Engineer: The target is 5-carboxymethyl-2-hydroxymuconate isomerase.

Target sequence: MPNLTIFIQAEKMPPEANLAELTERCTRLCTDVLQAALDNVHVIYVAARQGRGHPAYAEIKFRLEPLRTPSVMDAFMARLDEAIKRHTGLTARIRCFGYPAPAIYARN

Starting minibinder: MSKKLIEEKLEEFIKLMGEIINDFIKYLYKKLEEAVKNGDDETFIKEVSSGTETFFKQLRGLYKAFLNELD

Here is the predicted structure of the unmutated complex.
Amino acid sequence: MPNLTIFIQAEKMPPEANLAELTERCTRLCTDVLQAALDNVHVIYVAARQGRGHPAYAEIKFRLEPLRTPSVMDAFMARLDEAIKRHTGLTARIRCFGYPAPAIYARN
Amino acid sequence: MSKKLIEEKLEEFIKLMGEIINDFIKYLYKKLEEAVKNGDDETFIKEVSSGTETFFKQLRGLYKAFLNELD
Repeated sequence: MPNLTIFIQAEKMPPEANLAELTERCTRLCTDVLQAALDNVHVIYVAARQGRGHPAYAEIKFRLEPLRTPSVMDAFMARLDEAIKRHTGLTARIRCFGYPAPAIYARN
Repeated sequence: MSKKLIEEKLEEFIKLMGEIINDFIKYLYKKLEEAVKNGDDETFIKEVSSGTETFFKQLRGLYKAFLNELD
């Protein structure tokens, strides 16, 4: 963690170059704003059939830390929104789900 | 980038710095309260040292994010 999944309406999937730039920016947001170790940052794009709502949905799952406060997460979401708009032209629904470390079971 | 946009990003940066400092202060008082309650100076010193390092990394990261927004 953090694990960032960006669902994008299939017909609006941006070119590979735009995704590469978005991945670099998302990675920097995780390391700079969330203080995540680079090796723990994962970014996945999913082509989706949208049924209702925004054409993109970004979901981040992260470990709760004492200094990952609501203010930090709000700043992260605002910068993620800007990055998605810049590199895809889309507005994404953004949701962040934090988990206490004992609630996270992990392999690899 | 326009002067108005630069001012807006600077104001956001300053506001977030203030919030991060306030959050760190709350963290310190919480750890002090726990140490007094538990009589555990060793855990207090360790957690304050770790939290202070995180705090400095947060400030550095915020500064880097701010500069990247100006490019």

All structures and binding changes here are computed predictions, not measurements.

The binder's G61, on helix 2, only grazes target D32 and Q35. Which binds more tightly, the G61K mutant or its parent, the starting design?

Analyst: The parent, by a wide predicted margin. The mutant has no reliable bound structure. Glycine has no side chain, so it probably lets the helix approach the target too closely for lysine to fit.

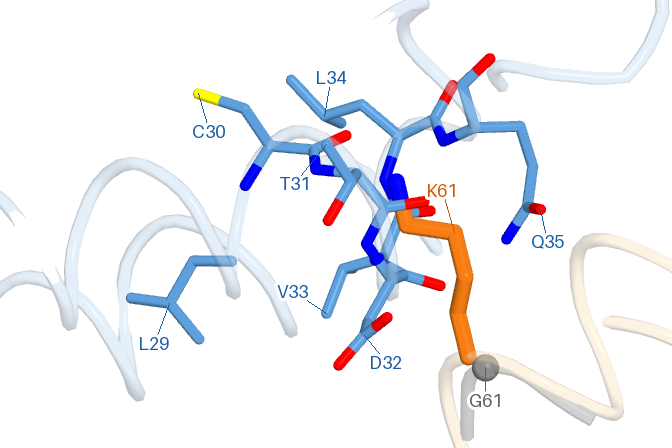
G61K overlaid on the parent's pose near target D32, V33 and Q35, with the old residue gray, the new one orange and the target's residues blue. In every panel, a dashed line is a polar contact in that particular model; the text counts only contacts that most of the models share.

Engineer: Binder F24, on helix 1, brushes target L67, while Q58 hydrogen-bonds to that residue's backbone and rests against target Q35. If F24L/Q58L is the only change, does binding stay the same?

Analyst: No, it is predicted to fall sharply, and no convincing complex emerges. Leucine's side chain cannot make glutamine's hydrogen bond, which may matter, but either swap could be responsible.

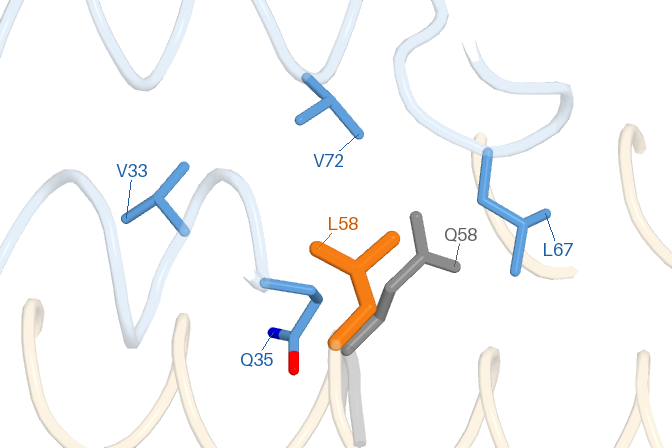
Q58L beside target V33, Q35, L67 and V72.

Engineer: On helix 2, K57 contacts target Q35, including through a backbone hydrogen bond, and L62 skims target D32. Would K57V/L62Y bind less well than the parent?

Analyst: Yes, far less well in the prediction, with no trustworthy placement. Valine is a poorer helix former and tyrosine may crowd the interface, though their effects can't be separated.

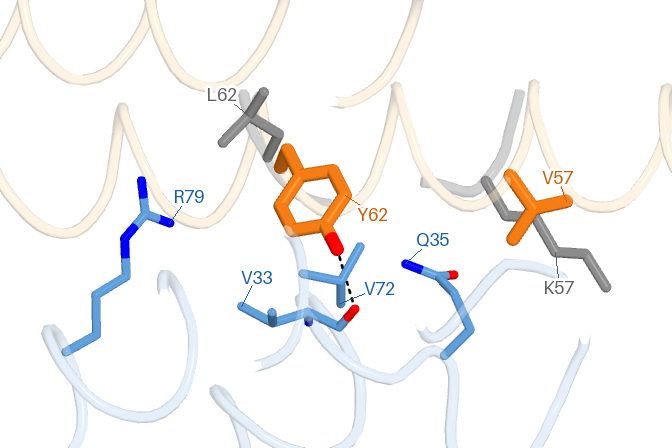
K57V and L62Y with target V33, Q35, V72 and R79.

Engineer: L16, on helix 1, lies against target A75, while binder D41 has no lasting contact. Should I worry that L16E/D41E might wreck binding?

Analyst: No, it is predicted to enhance binding greatly, and this mutant becomes the parent. E16 still meets A75 and adds a salt bridge to target R79, which binder A65 now also touches. That charge pairing is the likeliest explanation, since E41 stays out of the interface, but neither swap is tested alone.

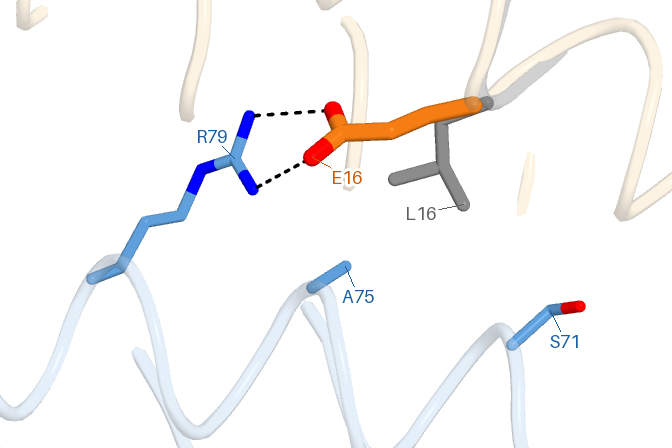
L16E beside target S71, A75 and R79.

Engineer: D23, on helix 1, hydrogen-bonds to target T69. Binder G61 and L62 lightly touch target D32, L62 also skims target A75 and R79, and binder A65 rests on R79. Is complex formation favoured or disfavoured by D23L/G61T/L62Q/A65Y?

Analyst: Strongly disfavoured, by the prediction. With no dependable structure, I can only suspect the loss of aspartate's hydrogen bond and the added bulk on helix 2.

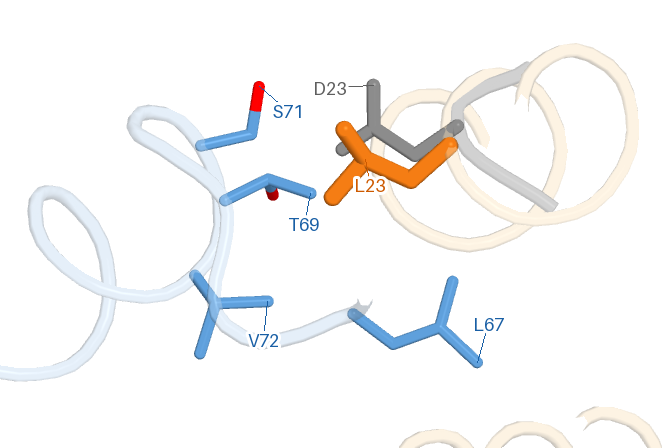
D23L overlaid on the parent's pose, with target L67, T69, S71 and V72.

Engineer: Binder Q58 touches target Q35 and hydrogen-bonds to the backbone of target L67. Which binds more tightly, Q58Y or the parent?

Analyst: Q58Y is predicted to, so it becomes the parent. The tyrosine lies against target L34, Q35, L67, R68 and V72 and hydrogen-bonds to R68. Binder D23 also gains a hydrogen bond to target S71. The ring probably fills this site more fully, outweighing some packing lost by binder E19, Y27 and A65.

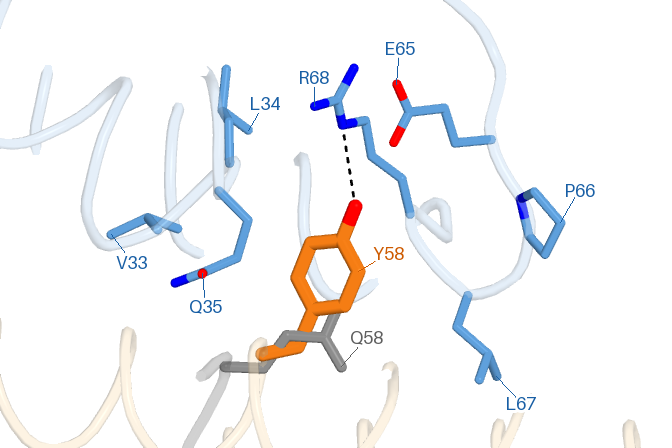
Q58Y among target L34, Q35, L67 and R68.

Engineer: Besides Y58 in that site, the binder has E19 grazing target S71, F55 grazing target L67, and L5 without a stable contact. With L5A/E19G/F55V/Y58Q, does binding stay the same?

Analyst: No, predicted binding increases, and this is the new parent. G19 makes a backbone hydrogen bond to S71, which binder I20 and D23 also engage more fully. V55 nestles against L67, and the restored Q58 bonds to L67's backbone and touches target V72. Binder E12 gains a salt bridge to target R79, though helix 2 loses some contacts. Smaller side chains may let the binder settle closer, but no single swap can take the credit, and this doesn't show that glutamine beats tyrosine.

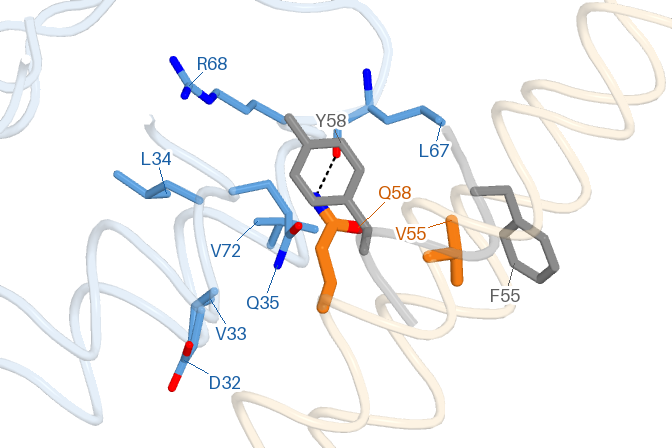
Y58Q and F55V with target Q35, L67, R68 and V72.

Engineer: Binder I20 sits against target S71 and V72, and G61 just reaches target D32 and V33. Would I20V/G61A bind less well?

Analyst: Yes, it is expected to bind much less well. V20 keeps the same partners and A61 presses on D32 and V33, but binder K64 loses its salt bridge to D32. Even a methyl group at 61 may push helix 2 out of place, although trimming I20 could also contribute.

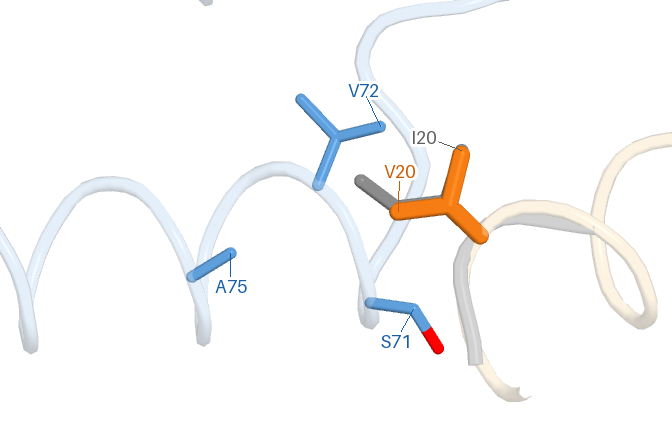
I20V beside target S71, V72 and A75.

Engineer: Binder D23 now hydrogen-bonds to target T69 and S71, including S71's backbone. I'm worried D23S might wreck binding. Should I be?

Analyst: Yes, binding is predicted to worsen greatly. S23 still bonds to S71 and touches T69, but the hydrogen bonds to T69 and S71's backbone disappear. These residues lie at the start of a target helix, where a carboxylate can cap exposed backbone NH groups. Short, neutral serine probably does that job poorly.

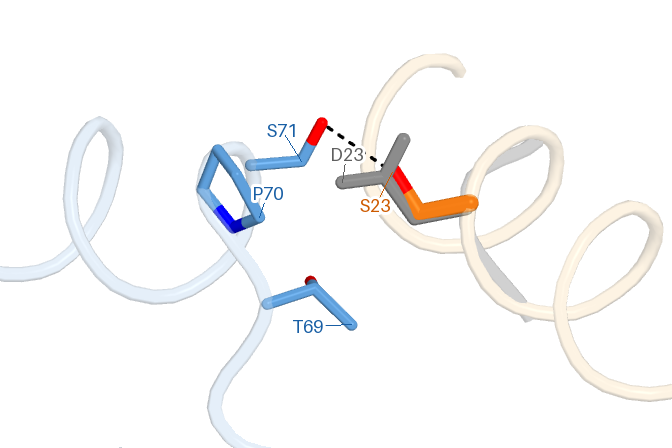
D23S with target T69, P70 and S71.

Engineer: Binder K9 and E12 form salt bridges with target E82 and R79, respectively. Binder N68 hydrogen-bonds to target R25 and R86, and binder I14 has no regular partner. Does K9A/E12R/I14Y/N68D favour or disfavour the complex?

Analyst: It is predicted to disfavour it. D68 gains a salt bridge to R25, but A9, R12 and Y14 make no lasting contact. Losing the charge pairs on helix 1 plausibly outweighs that gain.

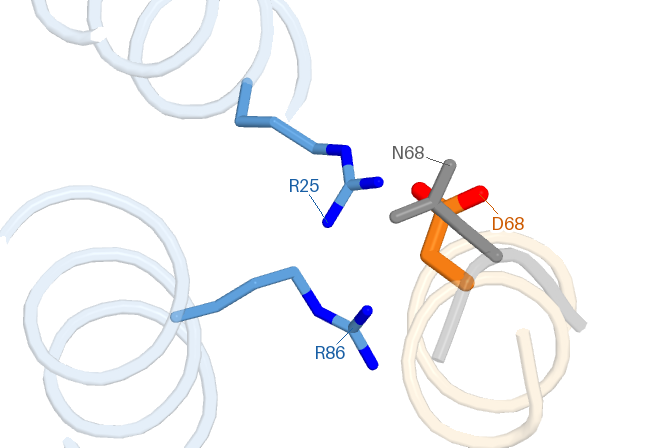
N68D with target R25 and R86.

Engineer: D23Q replaces the binder aspartate bonded to target T69 and S71. Which binds more tightly, mutant or parent?

Analyst: The parent, by a large computed margin, and the mutant can't be placed with confidence. Glutamine can hydrogen-bond, but it is longer and uncharged, suggesting that polarity alone is not enough here.

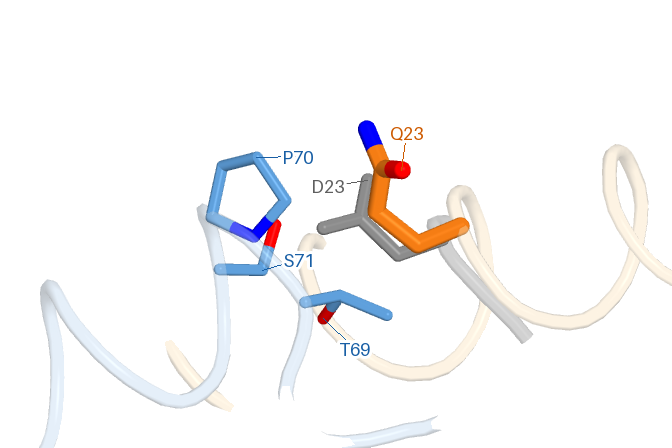
D23Q with target T69, P70 and S71.

Engineer: Binder E16 meets target A75 and R79, I20 meets target S71 and V72, K57 touches target Q35, and K64 pairs with target D32. With E16W/I20H/K57T/K64N, does binding stay the same?

Analyst: No, predicted binding drops steeply. W16 spreads along the target helix and hydrogen-bonds to its D74, H20 bonds to target T69, and T57 still touches Q35. However, the salt bridges from 16 and 64 vanish, as do binder D23's bonds to T69 and S71's backbone. The new contacts apparently cannot compensate.

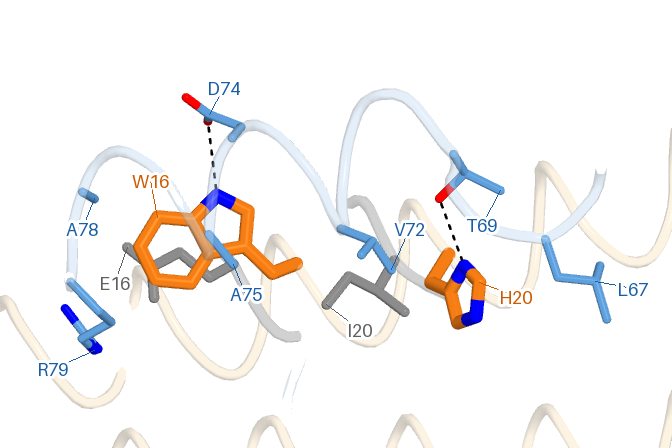
E16W and I20H with target T69, V72, D74, A75, A78 and R79.

Engineer: Binder I20 rests on target S71 and V72, Y27 on target P66 and L67, and L62 on target A75 and R79, while binder G51 skims L67. Would I20F/Y27D/G51L/L62I bind less well?

Analyst: Yes, far less well as modelled, and the binder shifts. F20 keeps its partners, D27 and L51 have no stable ones, and I62 moves to target V33. Binder E12 also loses its salt bridge to R79. Reshaping this largely nonpolar surface probably spoils the fit, though no one swap can be blamed.

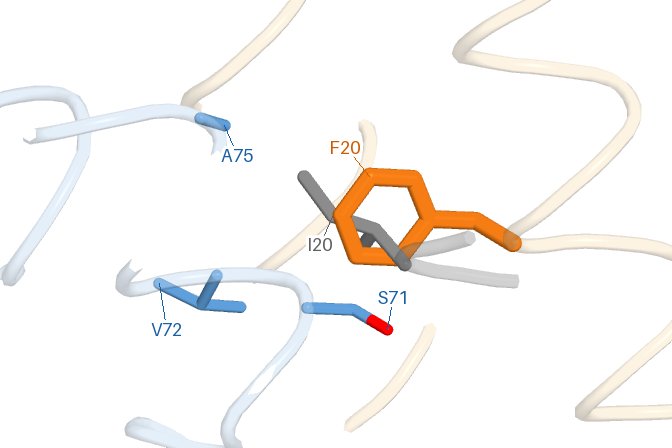
I20F beside target S71, V72 and A75.

Engineer: Binder E12 and A65 contact target R79, D23 bonds to target T69 and S71, and K57 touches target Q35. Should I worry about E12R/D23F/K57H/A65V?

Analyst: Yes, binding is expected to be much weaker, with no credible bound arrangement. Phenylalanine cannot supply aspartate's hydrogen bonds, and R12 may repel R79, but the causes remain entangled.

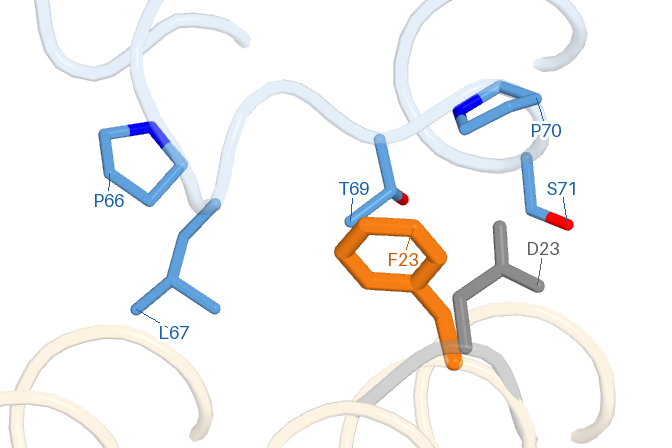
D23F overlaid on the parent's pose, with target P66, L67, T69, P70 and S71.

Engineer: Binder E12 forms a salt bridge with target R79. Is complex formation favoured or disfavoured by E12D?

Analyst: Neither; it is predicted to be about the same, and the parent stays. The shorter aspartate hardly reaches R79, so this bridge seems dispensable, perhaps because binder E16 and E69 also pair with that arginine.

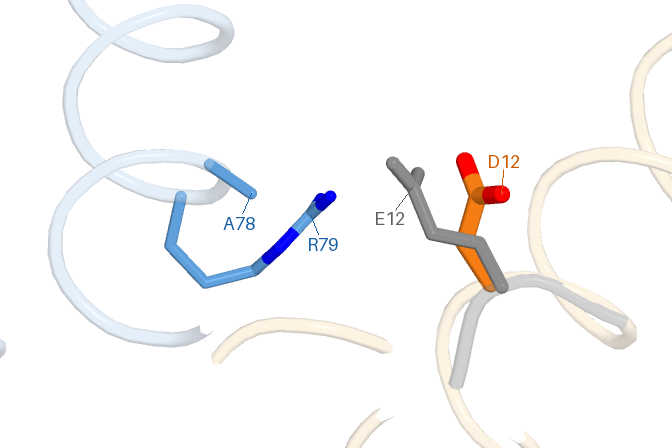
E12D beside target A78 and R79.

Engineer: Binder D23 bonds to target T69 and S71, and G61 brushes target D32 and V33. Between D23H/G61Y and the parent, which binds more tightly?

Analyst: The parent is predicted to, by far. No reliable complex appears for the mutant. Histidine probably disrupts the hydrogen bonding while tyrosine crowds the interface, consistent with the single swaps at both positions.

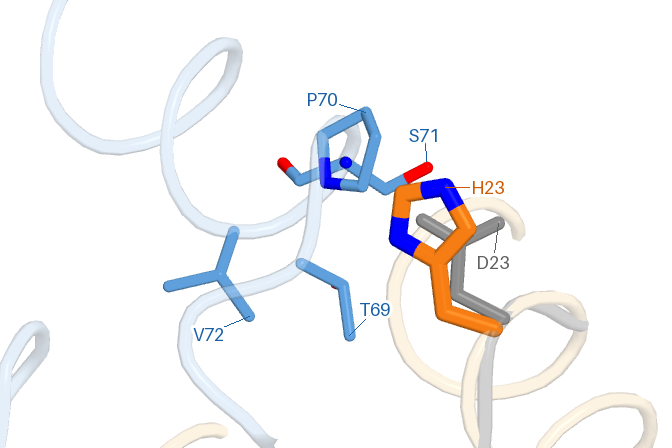
D23H overlaid on the parent's pose, with target T69, P70, S71 and V72.

Engineer: Binder G51 grazes target L67, and N68 hydrogen-bonds to target R25 and R86. If G51A/N68D is the only difference, does binding stay the same?

Analyst: Yes, predicted binding is roughly unchanged, so the parent is kept. A51 settles against L67 as binder F24 loses that contact. D68 still touches R25 but gives up its hydrogen bonds, while binder E69 picks up a backbone bond to R86. The gains and losses may simply cancel.

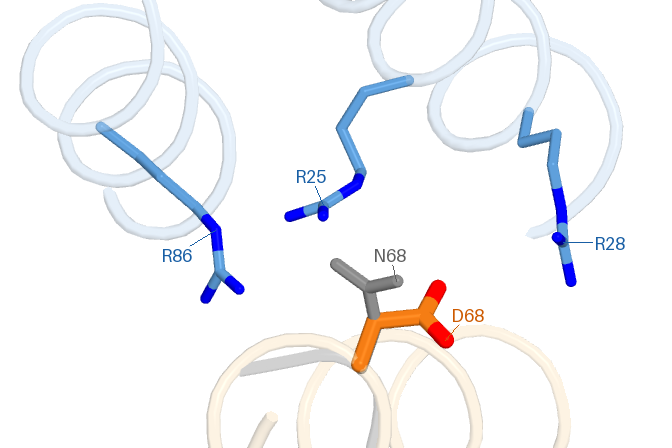
N68D with target R25, R28 and R86.

Engineer: D23L puts leucine in place of the binder aspartate bonded to target T69 and S71. Would it bind less well than the parent?

Analyst: Yes, much less well by the prediction, with no dependable placement. Leucine resembles aspartate in shape but is nonpolar, which points to the carboxylate as the important feature.

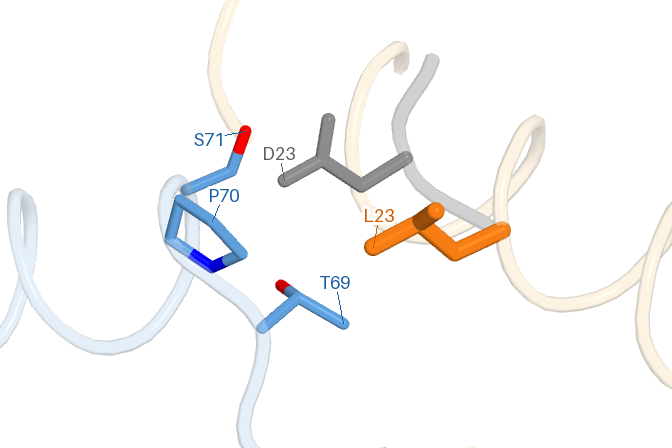
D23L with target T69, P70 and S71.

Engineer: Which design comes out best overall?

Analyst: The one carrying L5A/L16E/E19G/D41E/F55V, with position 58 back at glutamine. It is predicted to bind far better than the start, and its interface is modelled with confidence.

Its sequence: MSKKAIEEKLEEFIKEMGGIINDFIKYLYKKLEEAVKNGDEETFIKEVSSGTETVFKQLRGLYKAFLNELD

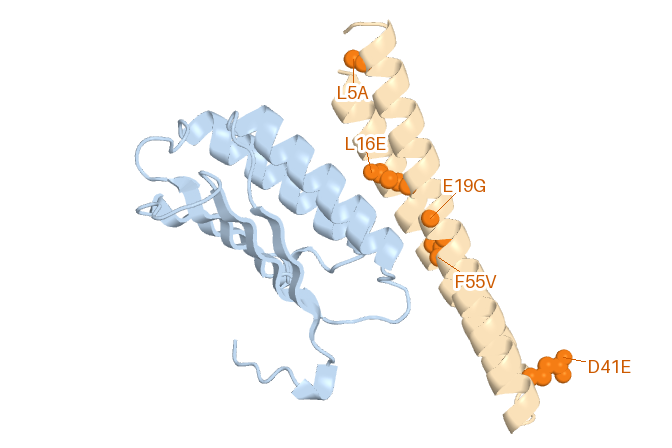
The final complex, with the target pale blue, the binder pale orange and the side chains that differ from the start as orange spheres.

Engineer: What does this target want from a binder?

Analyst: The predictions most clearly favour aspartate at binder position 23, hydrogen-bonded to target T69 and S71. Serine, glutamine and leucine each cost a great deal there. They also favour glycine at 61, facing target D32 and V33: every mutant with something larger fares far worse, although only lysine is tested alone.

Target R79 appears to suit acidic partners, particularly glutamate at binder position 16, while position 12 accepts either glutamate or aspartate. Binder K9 and K64 complement target E82 and D32. At binder position 58, glutamine bonds to the backbone of target L67, and tyrosine does better in the one direct comparison.

The favoured design also places I20 against target S71 and V72, with little G19 alongside. Its F24, Y27 and V55 gather around target L67, and its L62 lies against target A75 and R79, though the evidence for these comes from combined swaps. The predictions argue against adding bulk at 61, stripping several salt bridges at once, or gaining contact area at the expense of D23's hydrogen bonds.